Q: The target is large ribosomal subunit protein uL24: MQKIRRDDEIIVIAGKDKGKRGKVLKVLADDRLVIGGVNLVKRHTKPNPMAGVQGGIVEKEAPLHASNVAIFNGETNKADRVGFKVEDGKKIRVFKSTQKAVDA
The starting binder is an antibody Fv: VH: EVQLVESGGGLVQPGGSLRLSCAASGFTFSDHGMNWVRQAPGKGLEWVGQILSKKYSYTTHYAESVKGRFTISRDDSKNSLYLQMNSLKTEDTAVYYCARGSTDGGGIDYWGQGTTVTVSS VL: DIVMTQTPLSLSVTPGQPASISCKSSQSLVWDGVYEVLNWVLQKPGQSPQRLIYEYKKLDSGVPDRFSGSGSGTDFTLKISRVEAEDVGVYYCMQMKTGPTFGQGTKLEIK

Predicted structure:
């Protein structure tokens, strides 16, 4: 069962963006994640006049390894870990510190 | 404050013509591509077409369903967008929205209140 | 044309509960490896449409942070962490990589 999923709030625990929070935008193969506002890199883009895309240099989130992040617990305002428990016959994700559902 | 106010809607018979206007204010109109989007009664949204800014030579694009019948134009000195509708069909019955194109890949960022076109015998 | 498919088409939610709307495109919406030009648009009862989210993930000004967008290429999601009465209406996804096309709409109601 995957611990970190798309739409989770995470906090970066290692590397150049340590301490930043963001939402998981994508979950990729090989335990890599794309996280909003985290690991920004510069890209050159072509214009698309129909779509109103000007082109030029933009910043876009690059993938980073899941080992660099932890689930963020908004109740405790701290990094946490993902655990699991059975509720109503289903295995659900919980914050280990509070045992409350991650998916609320 | 960005405002887009459509006018010119009404009742018209099939085969007829109608011209819609959209008055824009609160932004530099000449910097933005402008769109028409319509919504048939009880239905979802359907893009009709666009006219790009002066930077892109006022290039127009149309949905296939309206090509050859509808013409989009603009007058930057009057902050106005127009939709000329010819050879109207009953399926053109809808609320027509004036919609501003963003300049930053944000798609359509502001919508007017709409004007109603009814094509009926 | 790029076909946009929304699920569900109707959603009834108890106030305070989360909601999730899926939007899938028939082709990748990525422009030049960088932009995904996807809007989420809300039409409240009796009102004109309004942009909620642009570039699939960015909240429009004044949109509460209980709204969020995520996705990639062809698979996009709008989430509301806690539905409120003011959130009722029809939600559309729209691509603008090419000639714009909309999803069918998802009607959100309070039960």
């Amino acid at each position: 069962m995957q611990k970190i999923r798309r739409d989770d709030e995470i906090i970066v625990i290692a590397g150049k963006d340590k301490g930043k929070r963001g939402k998981v935008l994508k979950v990729l193969a090989d335990d890599r994640l794309v996280i909003g506002g985290v690991n920004l890199v510069k890209r050159h883009t072509k214009p698309n006049p129909m779509a109103g895309v000007q082109g030029g240099i933009v910043e876009k989130e690059a993938p980073l390894h899941a080992s660099n992040v932890a689930i963020f617990n908004g109740e405790t305002n701290k990094a946490d870990r993902v655990g699991f428990k059975v509720e109503d016959g289903k295995k659900i994700r919980v914050f280990k510190s509070t045992q409350k559902a991650v998916d609320a | 404050e960005v405002q887009l106010v459509e006018s010119g809607g009404g009742l018209v018979q099939p085969g007829g013509s109608l011209r819609l206007s959209c008055a824009a204010s609160g932004f530099t109109f000449s910097d933005h591509g402008m769109n028409w989007v319509r919504q048939a009664p009880g239905k979802g949204l359907e893009w009709v077409g666009q006219i790009l800014s002066k930077k892109y030579s006022y290039t127009t694009h149309y949905a296939e369903s309206v090509k050859g019948r509808f013409t989009i134009s603009r007058d930057d000195s009057k902050n106005s967008l127009y939709l000329q509708m010819n050879s109207l069909k009953t399926e053109d019955t809808a609320v027509y929205y004036c919609a501003r194109g963003s300049t930053d890949g944000g798609g359509i960022d502001y919508w007017g209140q709409g004007t109603t076109v009814t094509v009926s015998s | 044309d790029i076909v946009m498919t929304q699920t569900p088409l109707s959603l009834s939610v108890t106030p305070g509960q989360p909601a999730s709307i899926s939007c899938k495109s028939s082709q990748s919406l990525v422009w030049d490896g960088v932009y995904e030009v996807l809007n989420w648009v809300l039409q409240k009862p009796g009102q004109s449409p309004q942009r909620l989210i642009y570039e699939y993930k960015k909240l429009d000004s004044g949109v509460p942070d209980r709204f969020s967008g995520s996705g990639s290429g062809t698979d996009f999601t709008l989430k509301i962490s806690r539905v409120e009465a003011e959130d009722v209406g029809v939600y559309y996804c729209m691509q603008m990589k090419t000639g714009p096309t909309f999803g069918q709409g998802t009607k959100l109601e309070i039960k």
How does it sit on the target?

A: Every structure and binding outcome here is a computational prediction, not an assay result. Binder residues are labelled heavy or light and numbered sequentially along each chain; unlabelled residues are the target's.

The heavy chain meets the short helix P49 to A51 and the loop after it. Light CDR-L1 lies along T45 to N48 and reaches V53, CDR-L2 meets L25 and E61, and the light framework contacts R6 and D7. This design is our first template, the best so far against which a variant is judged.

Q: Is the light Y56S variant a poorer binder than the template?

A: Yes, it is predicted to be poorer. The CDR-L2 tyrosine only grazes L25, and the serine design cannot be placed reliably, so the contacts do not explain the loss.

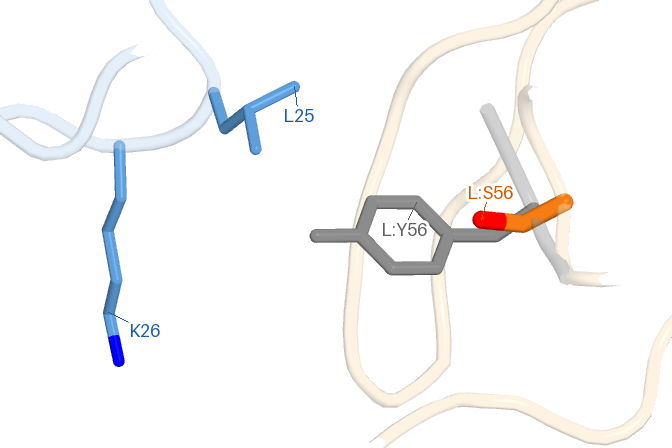
Light Y56S beside L25 and K26, with the old side chain gray, the new one orange and target residues blue. Only one of the repeated predictions is pictured each time, with dashes for its possible hydrogen bonds; the discussion ignores those that don't recur across predictions.

Q: How would binding shift with light W31Y?

A: It would probably not shift, so the template stays. Both rings lie against K46, P47 and N48, while the hydrogen bond moves from the backbone of K46 to that of P47. Either aromatic with a hydrogen-bond donor seems to suit this loop.

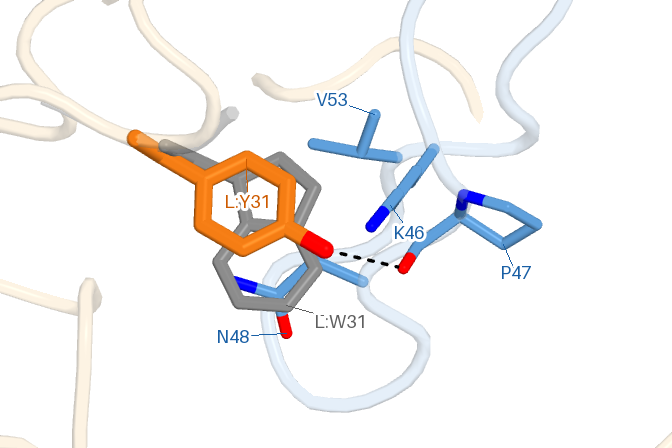
Light W31Y with target K46, P47, N48 and V53.

Q: Would heavy Y56F disrupt binding?

A: No, predicted binding looks undisturbed, and the template is unchanged. Either ring in CDR-H2 rests on P49, suggesting the hydroxyl adds little. Heavy W47 loses contact with M50 at no evident cost.

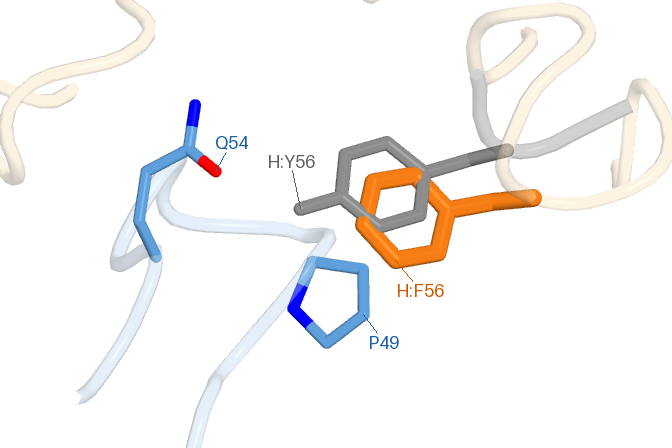
Heavy Y56F with target P49 and Q54.

Q: In deciding what to keep, should we expect light D32L to bind worse?

A: Yes, it is expected to be worse, so aspartate stays. It touches T45 and K46 and hydrogen-bonds to the K46 backbone. The leucine design has no dependable pose, but a greasy side chain may be a poor partner for that polar backbone.

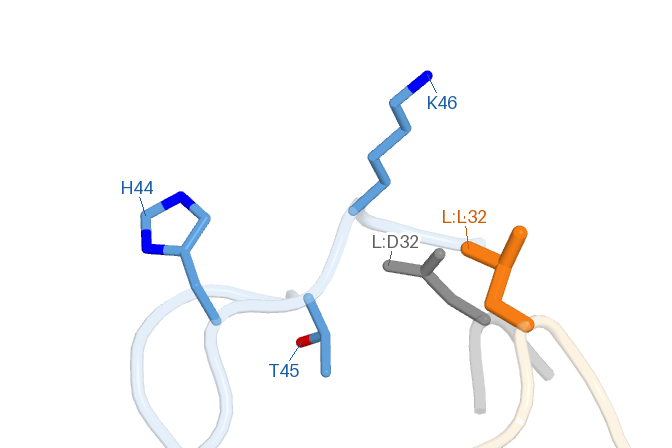
Light D32L with target H44, T45 and K46.

Q: Were the binder to carry light Y35L, how would it fare?

A: Likely far better, and this design becomes the template. Tyrosine in CDR-L1 lies against T45 and V53; leucine keeps only V53, and light D32 also leaves T45. A smaller nonpolar side chain may fit against the valine without crowding the neighbouring loop.

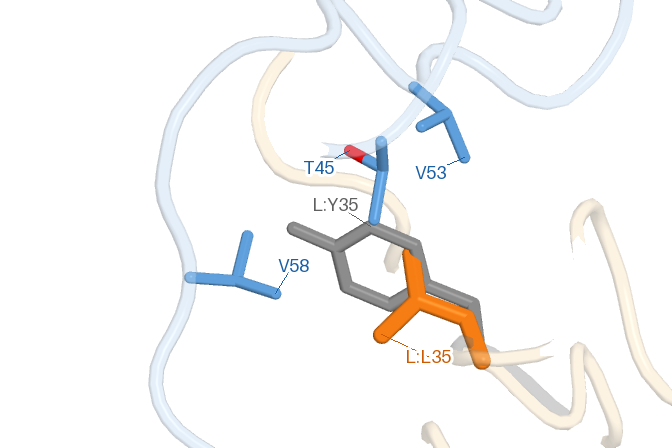
Light Y35L with target T45, V53 and V58.

Q: Is light G99N a poorer binder than this new template?

A: No, it is predicted to be equivalent and is not kept. Glycine and asparagine at this CDR-L3 position both merely brush M50, so the amide apparently finds nothing useful to do.

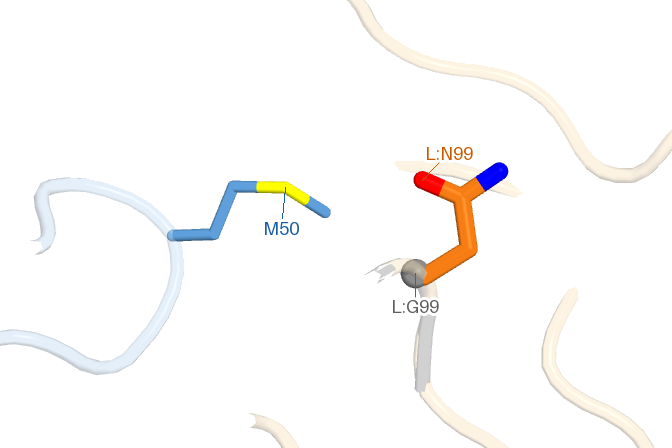
Light G99N with target M50.

Q: How would binding shift if the binder took on light E36Q?

A: It is predicted to weaken, so glutamate stays. Its salt bridge from CDR-L1 to K26 disappears, and the similarly sized glutamine finds no lasting partner, which suggests the charge matters. Light V34 gains V58 and light L35 gains T45, but heavy W47 leaves M50 and light S70 loses its hydrogen bond to R6.

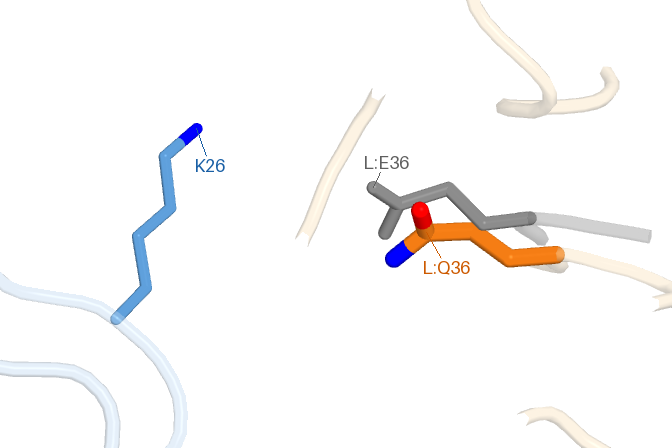
Light E36Q with target K26.

Q: Would light L35W disrupt binding?

A: Yes, modelled binding suffers, and leucine remains. Tryptophan keeps V53, reaches T45 and V58, and hydrogen-bonds to T45, while heavy W47 loses M50. The added contacts may not repay the cost of accommodating so large a ring.

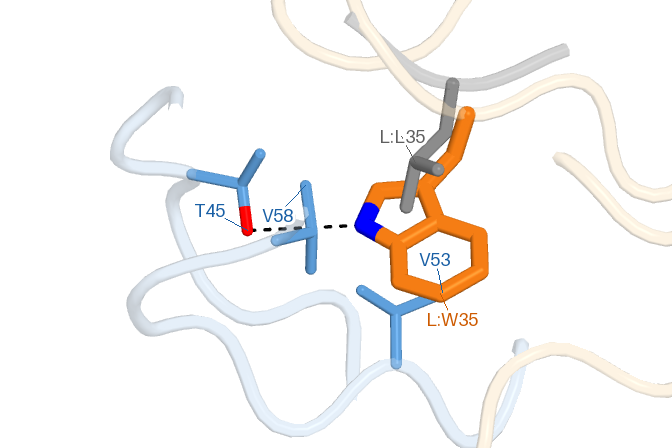
Light L35W with target T45, V53 and V58.

Q: Is light L35N one to keep, or should it bind worse?

A: It is predicted to bind far worse and is set aside. Asparagine gives up V53 and scarcely reaches K60. Since it is close to leucine in size, the loss points to a need for nonpolar character.

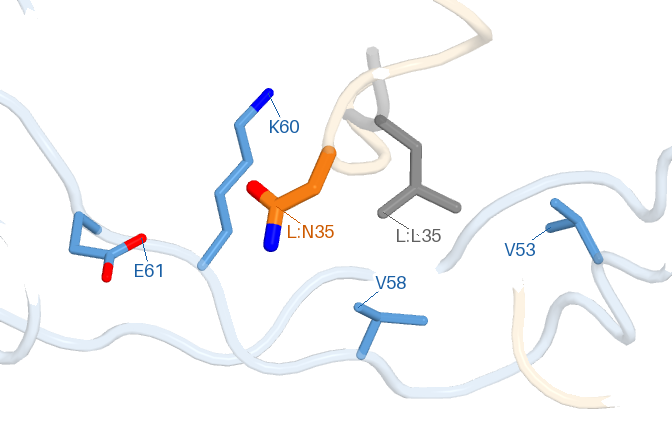
Light L35N with target V53, V58, K60 and E61.

Q: Were the binder to carry light L35F, how would it compare?

A: Likely worse, so the template holds. Phenylalanine adds T45 to the V53 contact, as tyrosine does, and light V34 loses R43. Being hydrophobic is apparently not enough, and a branched side chain seems to fit better than a flat ring.

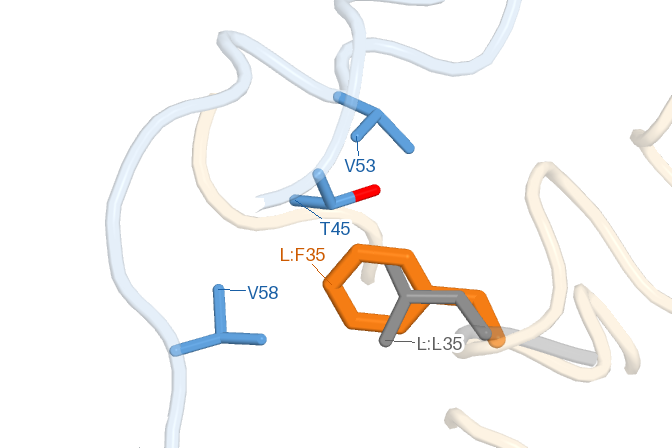
Light L35F with target T45, V53 and V58.

Q: Is the light W31E variant a poorer binder?

A: Yes, far poorer in the predictions, and it is dropped. No trustworthy pose emerges. Glutamate presumably cannot replace the broad ring that tryptophan or tyrosine lays across K46, P47 and N48, and its charged side chain cannot donate a hydrogen bond to their backbone.

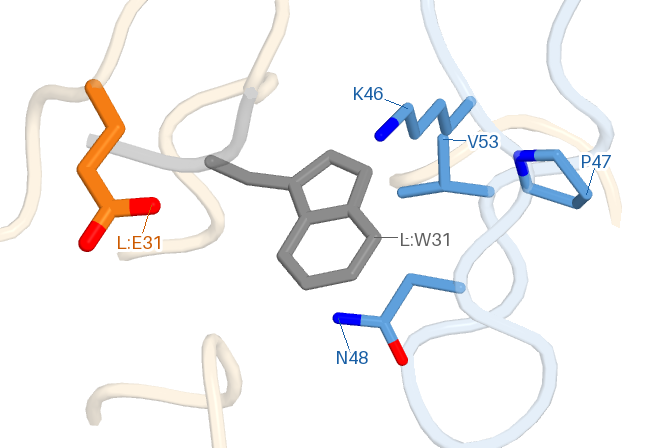
Light W31E laid onto the template's pose, with target K46, P47, N48 and V53.

Q: How would binding shift with light K57Y?

A: It is predicted to strengthen, making this the template. In CDR-L2, lysine touches L25 and forms a salt bridge with E61. Tyrosine keeps both partners, now hydrogen-bonding to E61, and light L35 gains K60. The ring may cover L25 well enough to outweigh the lost charge pair.

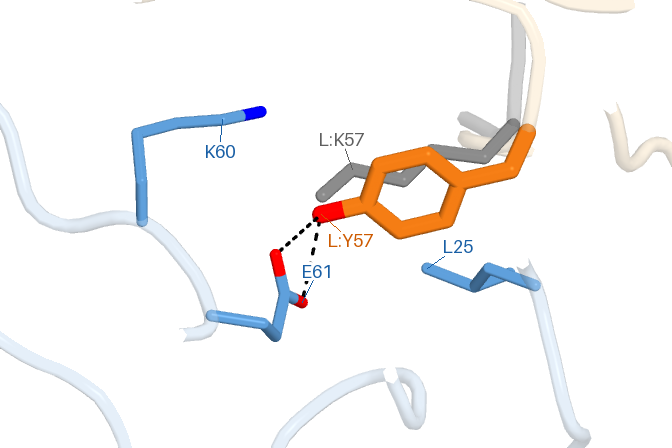
Light K57Y with target L25, K60 and E61.

Q: Would light V37L disrupt binding?

A: No, it enhances predicted binding and joins the template. Valine in CDR-L1 hardly reaches A51, whereas leucine settles against V53. The extra carbon plausibly extends the nonpolar cover that light L35 gives this residue, although light Y56 loses a contact with K26.

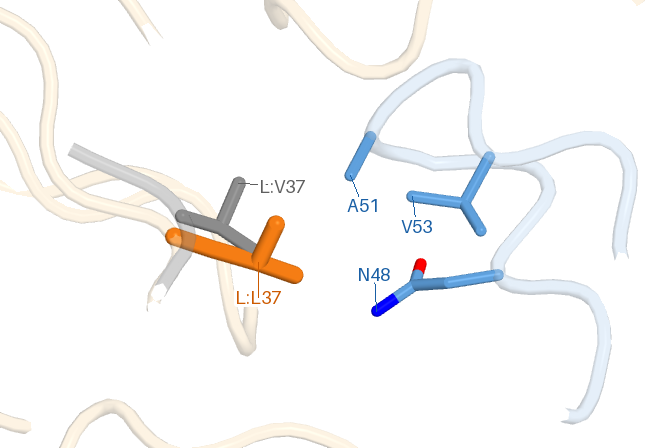
Light V37L with target N48, A51 and V53.

Q: In choosing what to keep, should we expect light G99N to bind worse on this template?

A: No, the prediction is about the same, and glycine stays. Both residues again only skim M50, so the intervening substitutions seem to give asparagine no new role.

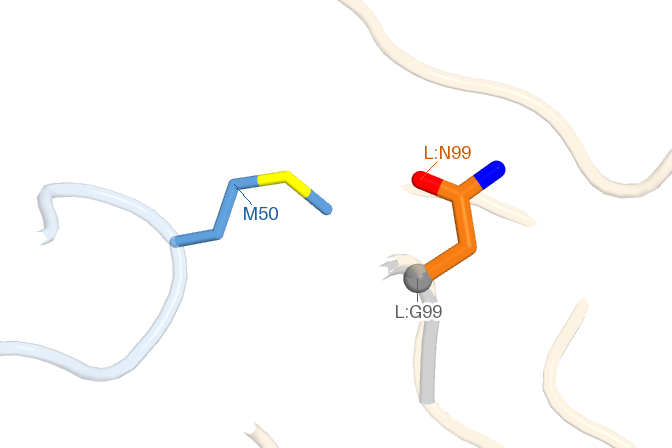
Light G99N with target M50.

Q: Were the binder to carry light V34Q, how would it fare?

A: Likely on par with the template, which keeps valine. Both residues lie against R43, T45 and K60, and glutamine's backbone adds a hydrogen bond to K60. Light D32 regains T45 and light Y56 regains K26, yet these additions bring no clear benefit.

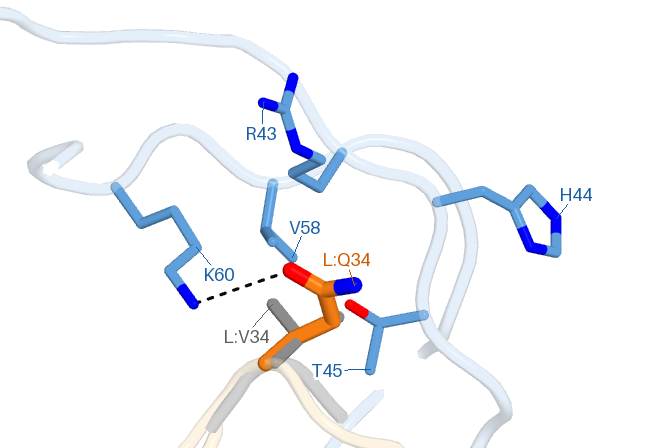
Light V34Q with target R43, H44, T45, V58 and K60.

Q: Is light L35F a poorer binder than the current template?

A: Yes, it is again computed to be poorer, and leucine stays. Phenylalanine holds V53 but trades K60 for T45 and V58, while light D32 picks up T45 and light Y56 picks up K26. Shape appears to count for more than reach here.

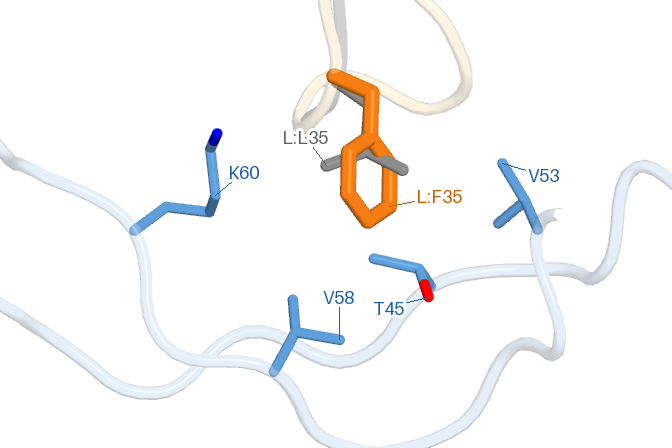
Light L35F with target T45, V53, V58 and K60.

Q: Which design comes out best overall?

A: Light Y35L/V37L/K57Y, which is predicted to bind far better than the start and has a confidently modelled interface. Its sequence is: VH: EVQLVESGGGLVQPGGSLRLSCAASGFTFSDHGMNWVRQAPGKGLEWVGQILSKKYSYTTHYAESVKGRFTISRDDSKNSLYLQMNSLKTEDTAVYYCARGSTDGGGIDYWGQGTTVTVSS VL: DIVMTQTPLSLSVTPGQPASISCKSSQSLVWDGVLELLNWVLQKPGQSPQRLIYEYYKLDSGVPDRFSGSGSGTDFTLKISRVEAEDVGVYYCMQMKTGPTFGQGTKLEIK

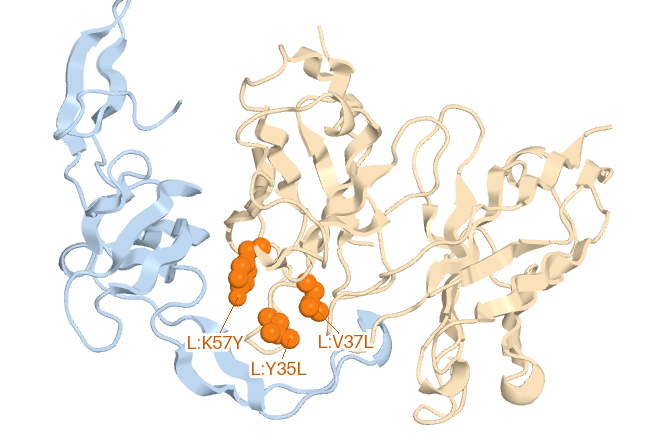
The whole final complex, with the target pale blue, the binder pale orange and the side chains of light Y35L/V37L/K57Y as orange spheres.

Q: What does this target want from a binder?

A: The predictions favor leucines at light 35 and 37 against V53, a hydrogen-bonding aromatic at light 31 along K46 to N48, glutamate at light 36 opposite K26, and tyrosine at light 57 for L25 and E61. Around these, the heavy chain holds P49 to Q54, with either tyrosine or phenylalanine at heavy 56, and the light framework meets R6 and D7. Light 34 tolerates glutamine and light 99 asparagine, without gain.

They disfavor aromatics or asparagine at light 35, glutamate at light 31, leucine at light 32, loss of the charge at light 36, and serine in place of tyrosine at light 56. Near V53 especially, they prefer a well-sized aliphatic side chain to a ring that touches more of the target.